# Mutating a minibinder against an SRPBCC family protein

The target was an SRPBCC family protein from a Chloroflexota bacterium.

Target sequence: MGRRSSCFTPSETATASSTSTDLKTKAPTSSSTWPSTSVARVSYTVTTDVSPQVVWDALTEFGPRRAQLWPDLSPSSFKVLERGETWARVREGTAGLGIWSIERYEWKEPVITATVEEANAAQTGGTWRMEVRPRTGGGSVLTINMDRRAKGIVGHLIHGLFQITNGHFLAGRTRRMLSNLRG

Starting minibinder: SKELLKMLAAVLKVMAAELADYLDEDDDEDDGEDKPKRKKSASIALRAAVKGARIIDAILKELEKQQ

Predicted structure:
């Protein structure tokens, strides 16, 4: 079964670190059970041939197209609660999982930041930040930083997945969103 | 609660699928020496997610018999 079901909102997919968790930080002796992942502090980068302006417009897209770009975002649960010229409060949910968040996005090109206001799997005040820069030779480089705290059992599982894969899962989801910009 | 258990099982099944895909992917340029350690941790997590989901499904089936 090789399906690629949508599972996470853009705010959940915006993070991974080149974190050197390669070090003994996850030595088998640190825990005999699931890793404790009450905090996800993760950074990663993704490159794309898509121009910085196209990427930026997509990251600040809060109309119905947003749920078309981010396959993990449930169109039926996505709702803009309030918006201004450089900010938006939105509810984002994942298809079929019952995971949701209300986040305040704020942006000043080339940076957009989301702050959790309320969520059932993450604590209030957690952030993710994305910055878009031109890539030497064409296209863009996206740098993503997450600093979020888990809430409840589901939150701990999700943030553990982010840490265990050292951002490869999140980077893959980001690349898929970027590929949807080409098509 | 029954709703929490359903949510937990669904998340564990998604985690298992995503970890299986991660374990199946070709190497990234970014994976230096640490890839084997991450793959080992992901394999352990995959097995735990599968077992956890099976346990929760069994609990949910038992709860449905009592309705």
């Amino acid at each position: 079964m090789g399906r690629r079901s949508s599972c996470f909102t853009p705010s959940e997919t915006a993070t991974a670190s080149s974190t050197s968790t390669d070090l003994k930080t996850k030595a088998p002796t640190s825990s005999s059970t699931w890793p404790s992942t009450s905090v996800a502090r993760v950074s990663y980068t993704v490159t794309t041939d898509v121009s910085p302006q196209v990427v930026w417009d997509a990251l600040t897209e809060f109309g119905p197209r947003r749920a078309q770009l981010w396959p993990d975002l449930s169109p039926s649960s996505f709702k803009v609660l309030e918006r201004g010229e450089t900010w938006a409060r939105v509810r984002e949910g994942t298809a079929g999982l019952g995971i949701w968040s209300i986040e305040r996005y704020e942006w000043k090109e080339p940076v957009i930041t989301a702050t959790v206001e309320e969520a059932n799997a993450a604590q209030t005040g957690g952030t993710w930040r994305m910055e878009v820069r031109p890539r030497t030779g064409g296209g863009s480089v996206l740098t993503i930083n997450m600093d979020r705290r888990a809430k409840g059992i589901v939150g701990h599982l999700i943030h553990g997945l982010f840490q265990i894969t050292n951002g490869h899962f999140l980077a893959g989801r980001t690349r898929r969103m970027l590929s949807n910009l080409r098509g | 609660s029954k709703e929490l258990l359903k949510m937990l099982a669904a998340v564990l099944k998604v985690m298992a699928a995503e970890l299986a895909d991660y374990l199946d992917e070709d190497d990234d340029e970014d994976d230096g020496e640490d890839k084997p350690k991450r793959k080992k941790s992901a394999s352990i997590a995959l097995r735990a997610a599968v077992k956890g989901a099976r346990i929760i499904d069994a609990i949910l089936k038992e709860l449905e018999k009592q309705q």

All structures and binding effects described here were computed predictions, not measurements.

## Design 1: L8Y and R38Y

Tyrosines replaced L8 in the binder's first helix and R38 in its second. Neither old residue had contacts that could be assigned, because the starting design, the initial reference, could not be placed reliably on the target. The changes seemed to hurt predicted binding. The variant's position was also uncertain, so no contact explained the decline, and both mutations were dropped.

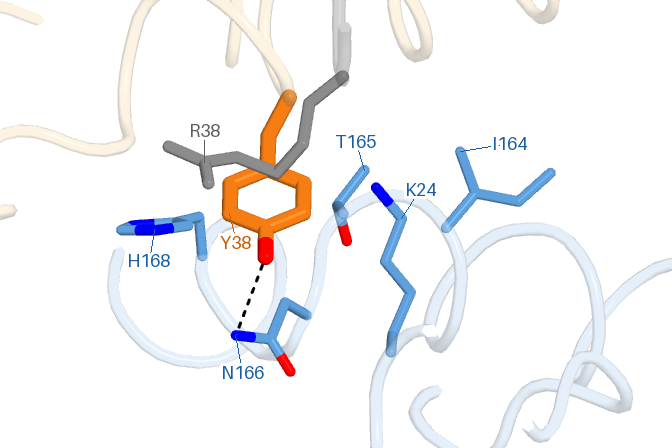
R38Y is shown near target I164, T165, N166 and H168, with the old side chain gray, the new one orange and target residues blue. These views use one predicted model apiece and draw its polar contacts as dashes; the text counts only contacts that most of the models share.

## Design 2: V14L and E25S

V14 in the first helix became leucine, and E25 in the loop became serine, again with no dependable contacts to start from. Together, the mutations greatly increased the binder's predicted affinity. A defined complex emerged, with L14 grazing target L97, I158, F169 and R173, and S25 lightly touching target H168. Leucine's longer reach may have helped seat the helix, but the two effects could not be separated. This became the reference.

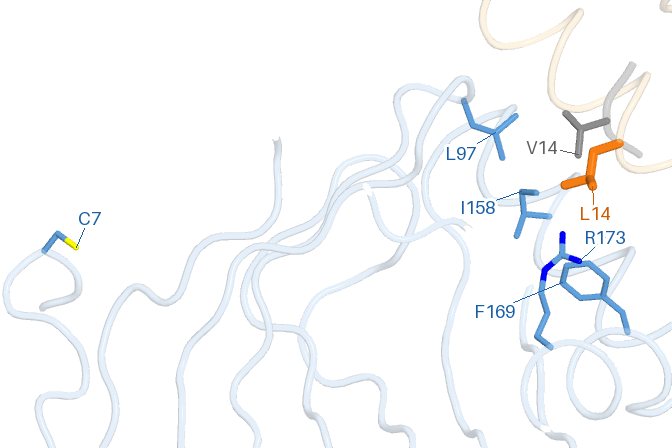
V14L is shown with target L97, I158, F169 and R173.

## Design 3: M7R and D21N

Both mutations fell in the first helix, where M7 rested against target G98 and V154, and D21 hydrogen-bonded to target H168. When they were introduced into the reference, predicted binding declined sharply, and the binder no longer settled in a clear position. Arginine put a charge at a nonpolar contact, while asparagine removed one from a hydrogen bond. Either could have been costly, and neither was kept.

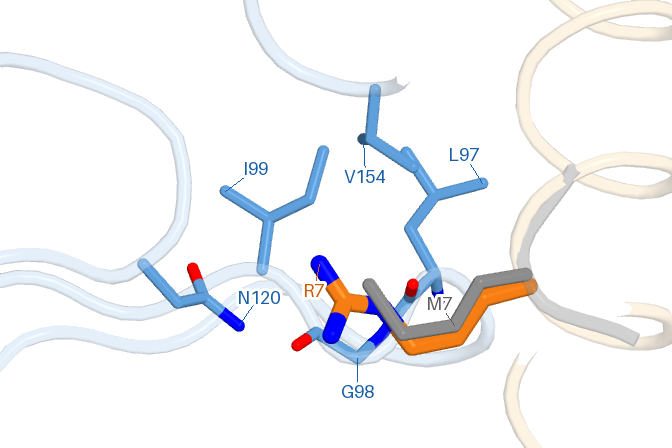
M7R is overlaid on the reference pose beside target G98 and V154.

## Design 4: L4M and L19K

In the first helix, L4 only brushed target V154, while L19 lay against target L161. The verdict on L4M with L19K was much weaker predicted binding, and the pair was discarded. No reliable complex remained. Lysine was the likelier cause, since burying a charge against leucine is expensive and methionine is a mild substitute at a marginal contact.

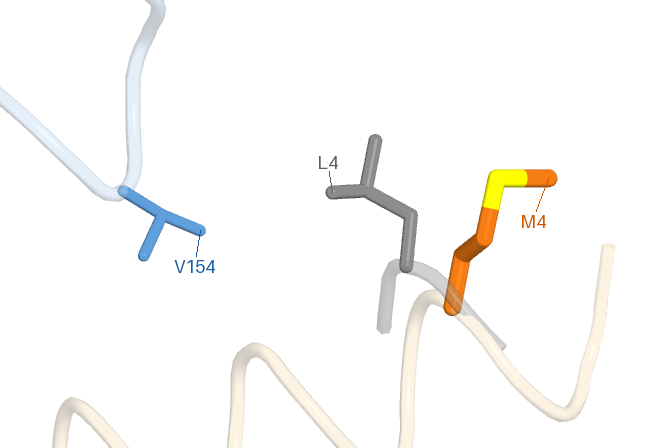
L4M is overlaid on the reference pose beside target V154.

## Design 5: E18M

E18, in the first helix, pressed against target L161 and F169 and formed a salt bridge with target R173. Methionine here greatly weakened modelled binding and was not retained. The binder shifted: M18 met target C7, F8 and F169, and binder V11 lost its contact with target L157. Methionine gave up the salt bridge while remaining bulky, and accommodating it may have pulled the helix out of place.

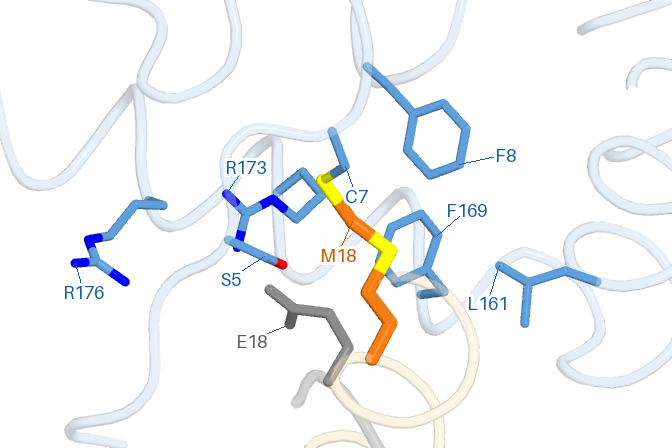
E18M is shown with target C7, F8, L161, F169 and R173.

## Design 6: Y22R and R38K

Y22 in the first helix leaned on target T165 and H168, and R38 in the second lay against target N166. Changing them to arginine and lysine seemed to hurt predicted binding badly, so the reference stood. The binder's placement became uncertain. Losing the flat aromatic ring was a plausible cause, although lysine's smaller charged tip may also have mattered.

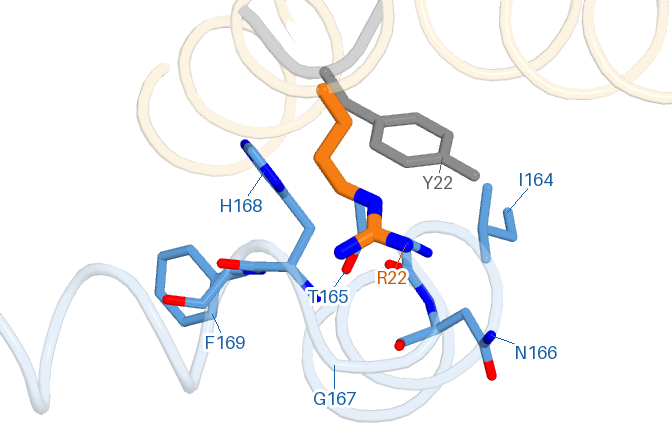
Y22R is overlaid on the reference pose near target T165 and H168.

## Design 7: D27Y and R38Q

D27 in the loop hydrogen-bonded to target H168, while R38 contacted target N166. Within the binder, D27Y and R38Q decreased predicted affinity, and both were dropped. Y27 found no lasting partner, and Q38 only skimmed target N166. The decline could have reflected the lost hydrogen bond, glutamine's shorter reach, or both.

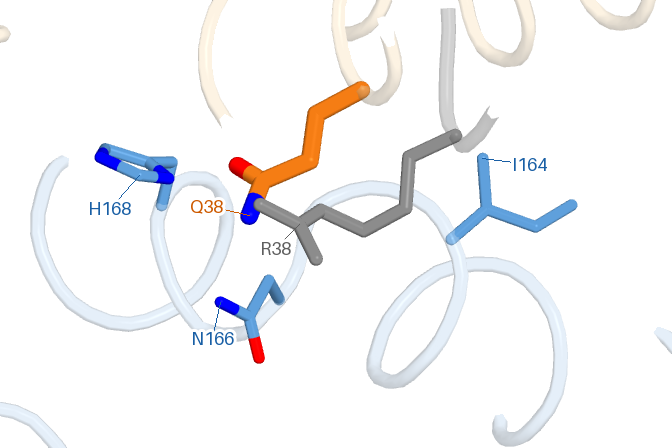
R38Q is shown with target I164, N166 and H168.

## Design 8: E18A

Alanine replaced the binder glutamate that touched target L161 and F169 and paired with target R173. When E18A was introduced, predicted binding improved, making this the new reference. A18 kept both nonpolar contacts, and the salt bridge proved dispensable.

Read alongside E18M, this suggested a tight, nonpolar site. Glutamate's salt bridge may have partly offset the cost of fitting it there, whereas methionine had bulk without that compensation. Alanine, which also favors helices, probably fitted with little strain.

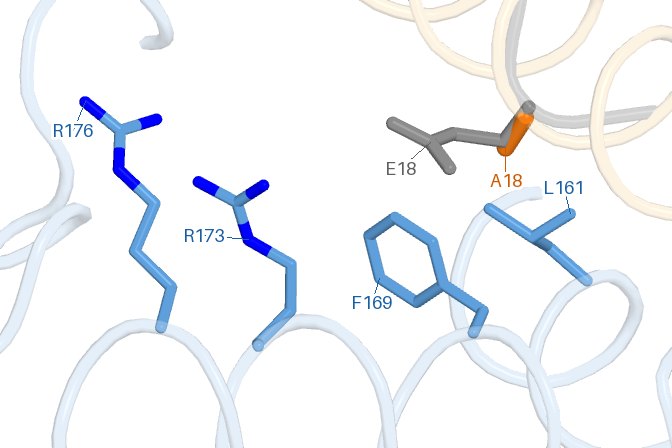
E18A is shown with target L161, F169, R173 and R176.

## Design 9: L19F and Y22Q

L19 contacted target L161, and Y22, one helical turn along, contacted target T165 and H168. The verdict on L19F with Y22Q was greatly reduced predicted binding, and the pair was set aside. The complex could no longer be modelled with confidence. Crowding by phenylalanine and loss of the tyrosine ring were both possible causes, and this design alone could not distinguish them.

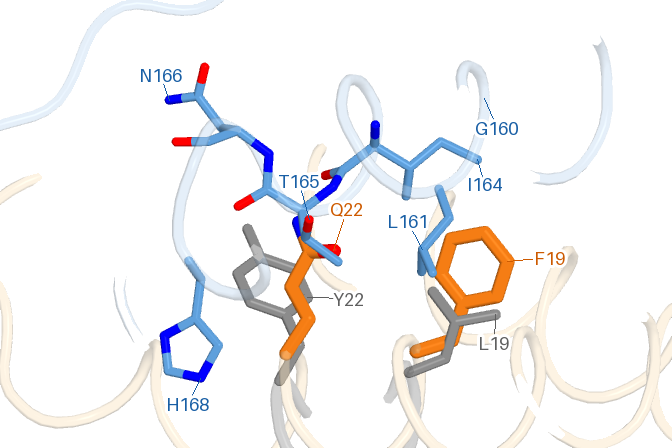
L19F and Y22Q are overlaid on the reference pose near target L161, I164, T165 and H168.

## Design 10: M7L and D21N

M7 sat against target V154, and D21 held its hydrogen bond to target H168. Leucine and asparagine at these positions greatly weakened predicted binding and were not carried forward. L7 still touched target V154 and also reached target L97 and I99, but N21 made no steady contact. Both designs containing D21N had fared badly, suggesting that target H168 preferred a charged partner, although that mutation was never tested alone.

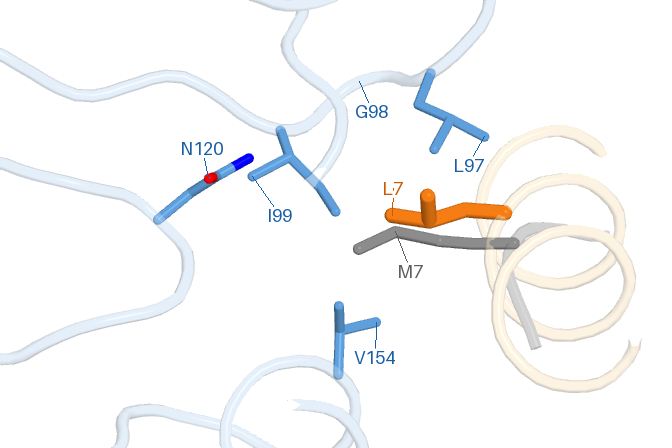
M7L is shown with target L97, G98, I99 and V154.

## Design 11: V11N and L12P

In the middle of the first helix, V11 nestled against target L157 and I158, and L12 against target L157. V11N with L12P seemed to hurt predicted binding severely, leaving the reference unchanged. No dependable pose was found. Both mutations were plausible causes: asparagine put a polar amide against a greasy surface, and proline lacks the backbone hydrogen needed for regular helical bonding.

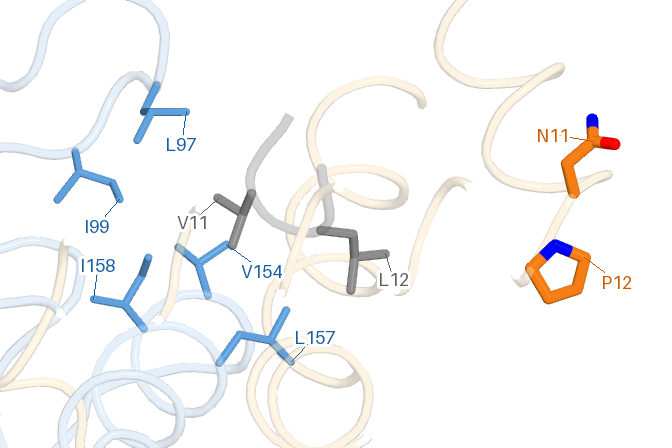
V11N and L12P are overlaid on the reference pose near target V154, L157 and I158.

## Design 12: E29K and A45L

E29 in the loop had no consistent partner, and A45 in the second helix just reached target I164. Within the binder, E29K and A45L left predicted affinity about the same and were not adopted. K29 also lacked a partner, while L45 made fuller contact with target I164 and the pose moved. The contacts did not explain why that extra packing brought no gain.

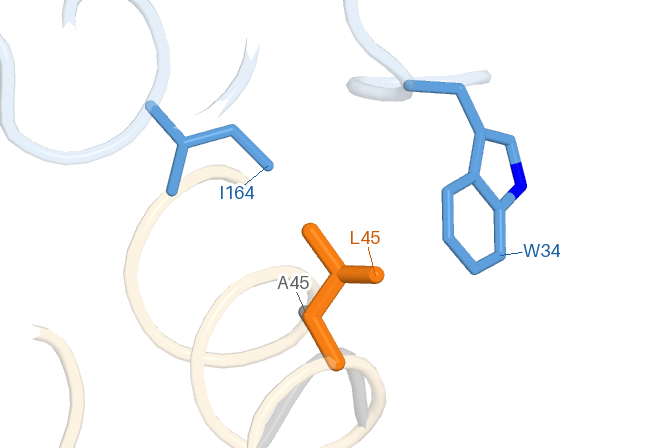
A45L is shown near target W34 and I164, with the old binder overlaid on the new pose.

## Design 13: L19S and S25Q

L19 lay against target L161, and the loop's S25 grazed target H168. When L19S and S25Q were introduced, predicted binding fell steeply, and both were discarded. The binder lost its defined position. Serine was probably too small and polar to cover the target leucine, echoing the design with L19K, though glutamine could have contributed.

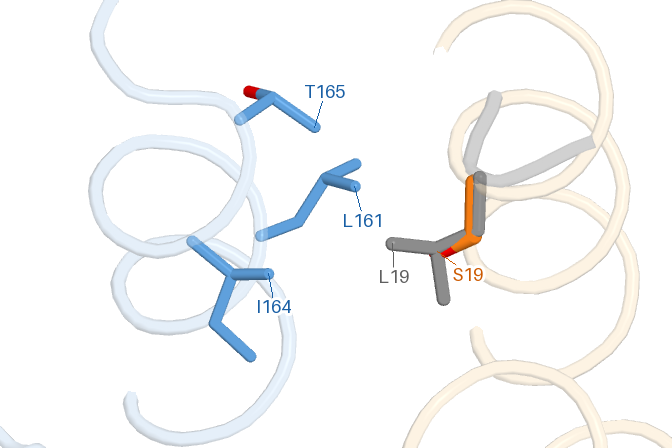
L19S is overlaid on the reference pose beside target L161, I164 and T165.

## Design 14: L8N and A18D

Along the first helix, L8 contacted target I153 and V154, and A18 contacted target L161 and F169. The verdict on L8N with A18D was far weaker predicted binding, so neither was kept. No trustworthy pose emerged. Both mutations put polar groups on nonpolar surfaces. Aspartate may also have been too short to reach target R173 as glutamate once had.

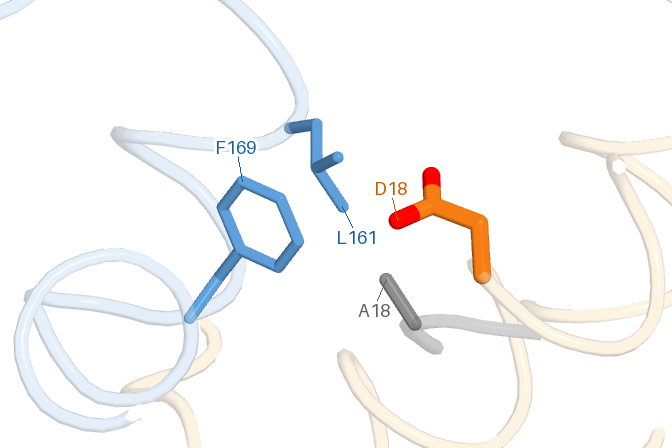
A18D is overlaid on the reference pose beside target L161 and F169.

## Design 15: Y22R and A42L

Y22 rested on target T165 and H168, while A42 in the second helix lightly touched target I164. Arginine and leucine here greatly weakened modelled binding, and the reference stayed. The binder's location was again unresolved. Every design removing the ring at position 22 had now done badly, which implicated Y22R, although crowding by L42 could not be excluded.

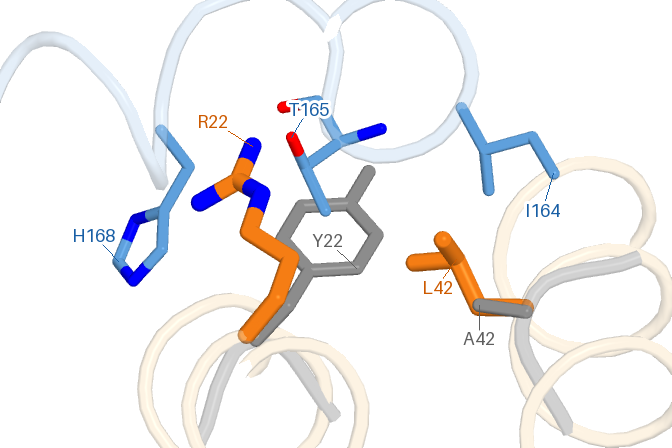
Y22R and A42L are overlaid on the reference pose near target I164, T165 and H168.

## Design 16: L19F and S41I

L19 touched only target L161, and S41 in the second helix had no stable contact. L19F with S41I seemed to help predicted binding, and this became the reference. F19 spanned target L161, I164 and T165, I41 met target I164, and binder D30 gained a hydrogen bond to target N166.

The two helices now appeared to grip target I164 together, though neither mutation could take sole credit. Since phenylalanine fitted here, Y22Q became the likelier cause of the loss in design 9.

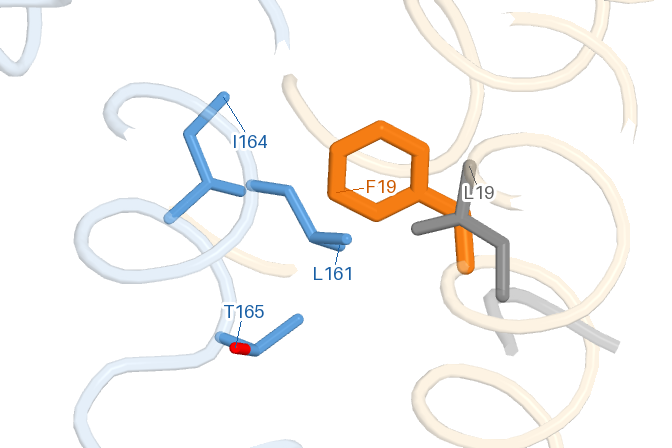
L19F is shown with target L161, I164 and T165.

## Design 17: Y22F and L60I

Y22 contacted target T165 and H168, whereas L60 in the second helix had no regular partner. Within the binder, Y22F and L60I did not appreciably alter predicted affinity and were not kept. F22 preserved both contacts, I60 made none that lasted, and the hydrogen bond to target N166 passed from binder D30 to D31. The ring therefore seemed to matter more than tyrosine's hydroxyl.

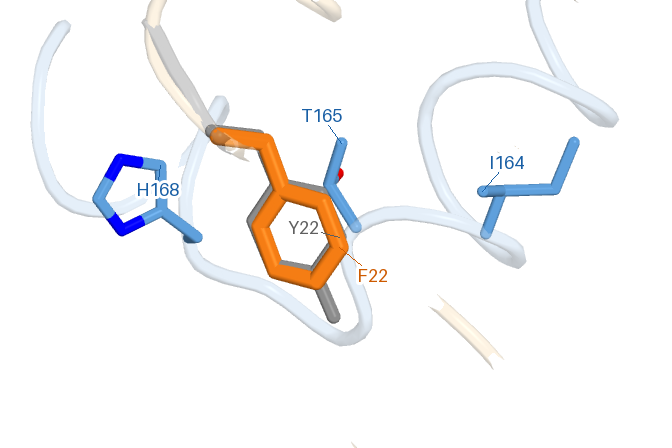
Y22F is shown near target I164, T165 and H168, with the old binder overlaid on the new pose.

## Design 18: Y22F and K51R

Y22, lying on target T165 and H168, became phenylalanine, while K51, a second-helix residue without steady contacts, became arginine. When both were introduced, predicted binding held roughly steady, so the reference remained. F22 again kept both contacts, and R51 gained none, supporting the inference that the hydroxyl was dispensable.

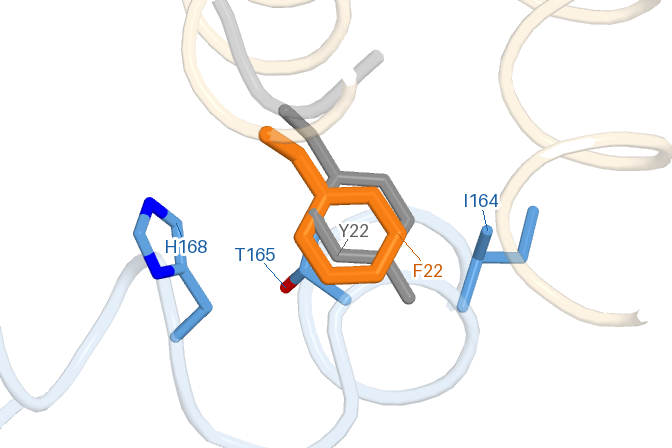
Y22F is shown with target I164, T165 and H168.

## The resulting binder

Design 16 was the best overall, carrying V14L, A18 from E18A, L19F, E25S and S41I. It had a confidently modelled interface and was predicted to bind far better than the starting design.

Final sequence: SKELLKMLAAVLKLMAAAFADYLDSDDDEDDGEDKPKRKKIASIALRAAVKGARIIDAILKELEKQQ

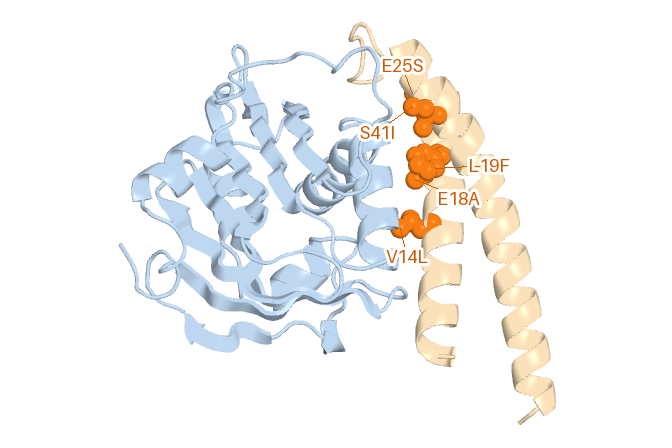
The whole complex is shown with the target pale blue, the binder pale orange and side chains that differ from the start as orange spheres.

## What the predictions favored

This target favored a nonpolar helical face laid along its own hydrophobic, largely helical surface. Binder M7 and L8 covered target G98, I153 and V154, while binder V11, L12 and M15 covered target L157, I158 and L161. Binder L14 met target F169.

Side-chain size mattered too. Binder position 18 did best with a small alanine against target L161 and F169. Position 19 suited a large hydrophobe, with F19 and I41 together engaging target I164. Position 22 favored an aromatic ring, tyrosine or phenylalanine, against target T165 and H168.

Polar contacts completed the interface. Binder D21 hydrogen-bonded to target H168 and appeared worth preserving, as did binder R38 against target I164 and N166. In the loop, binder D30 bonded to target N166 and binder E29 paired with target R175, although these contacts varied between models.

The predictions argued against methionine at binder position 18. Less directly, because the mutations came in pairs, they also disfavored polar or charged residues at binder positions 7, 8, 11 and 19, aspartate at 18, proline within the first helix, neutralizing D21, and losing the ring at 22.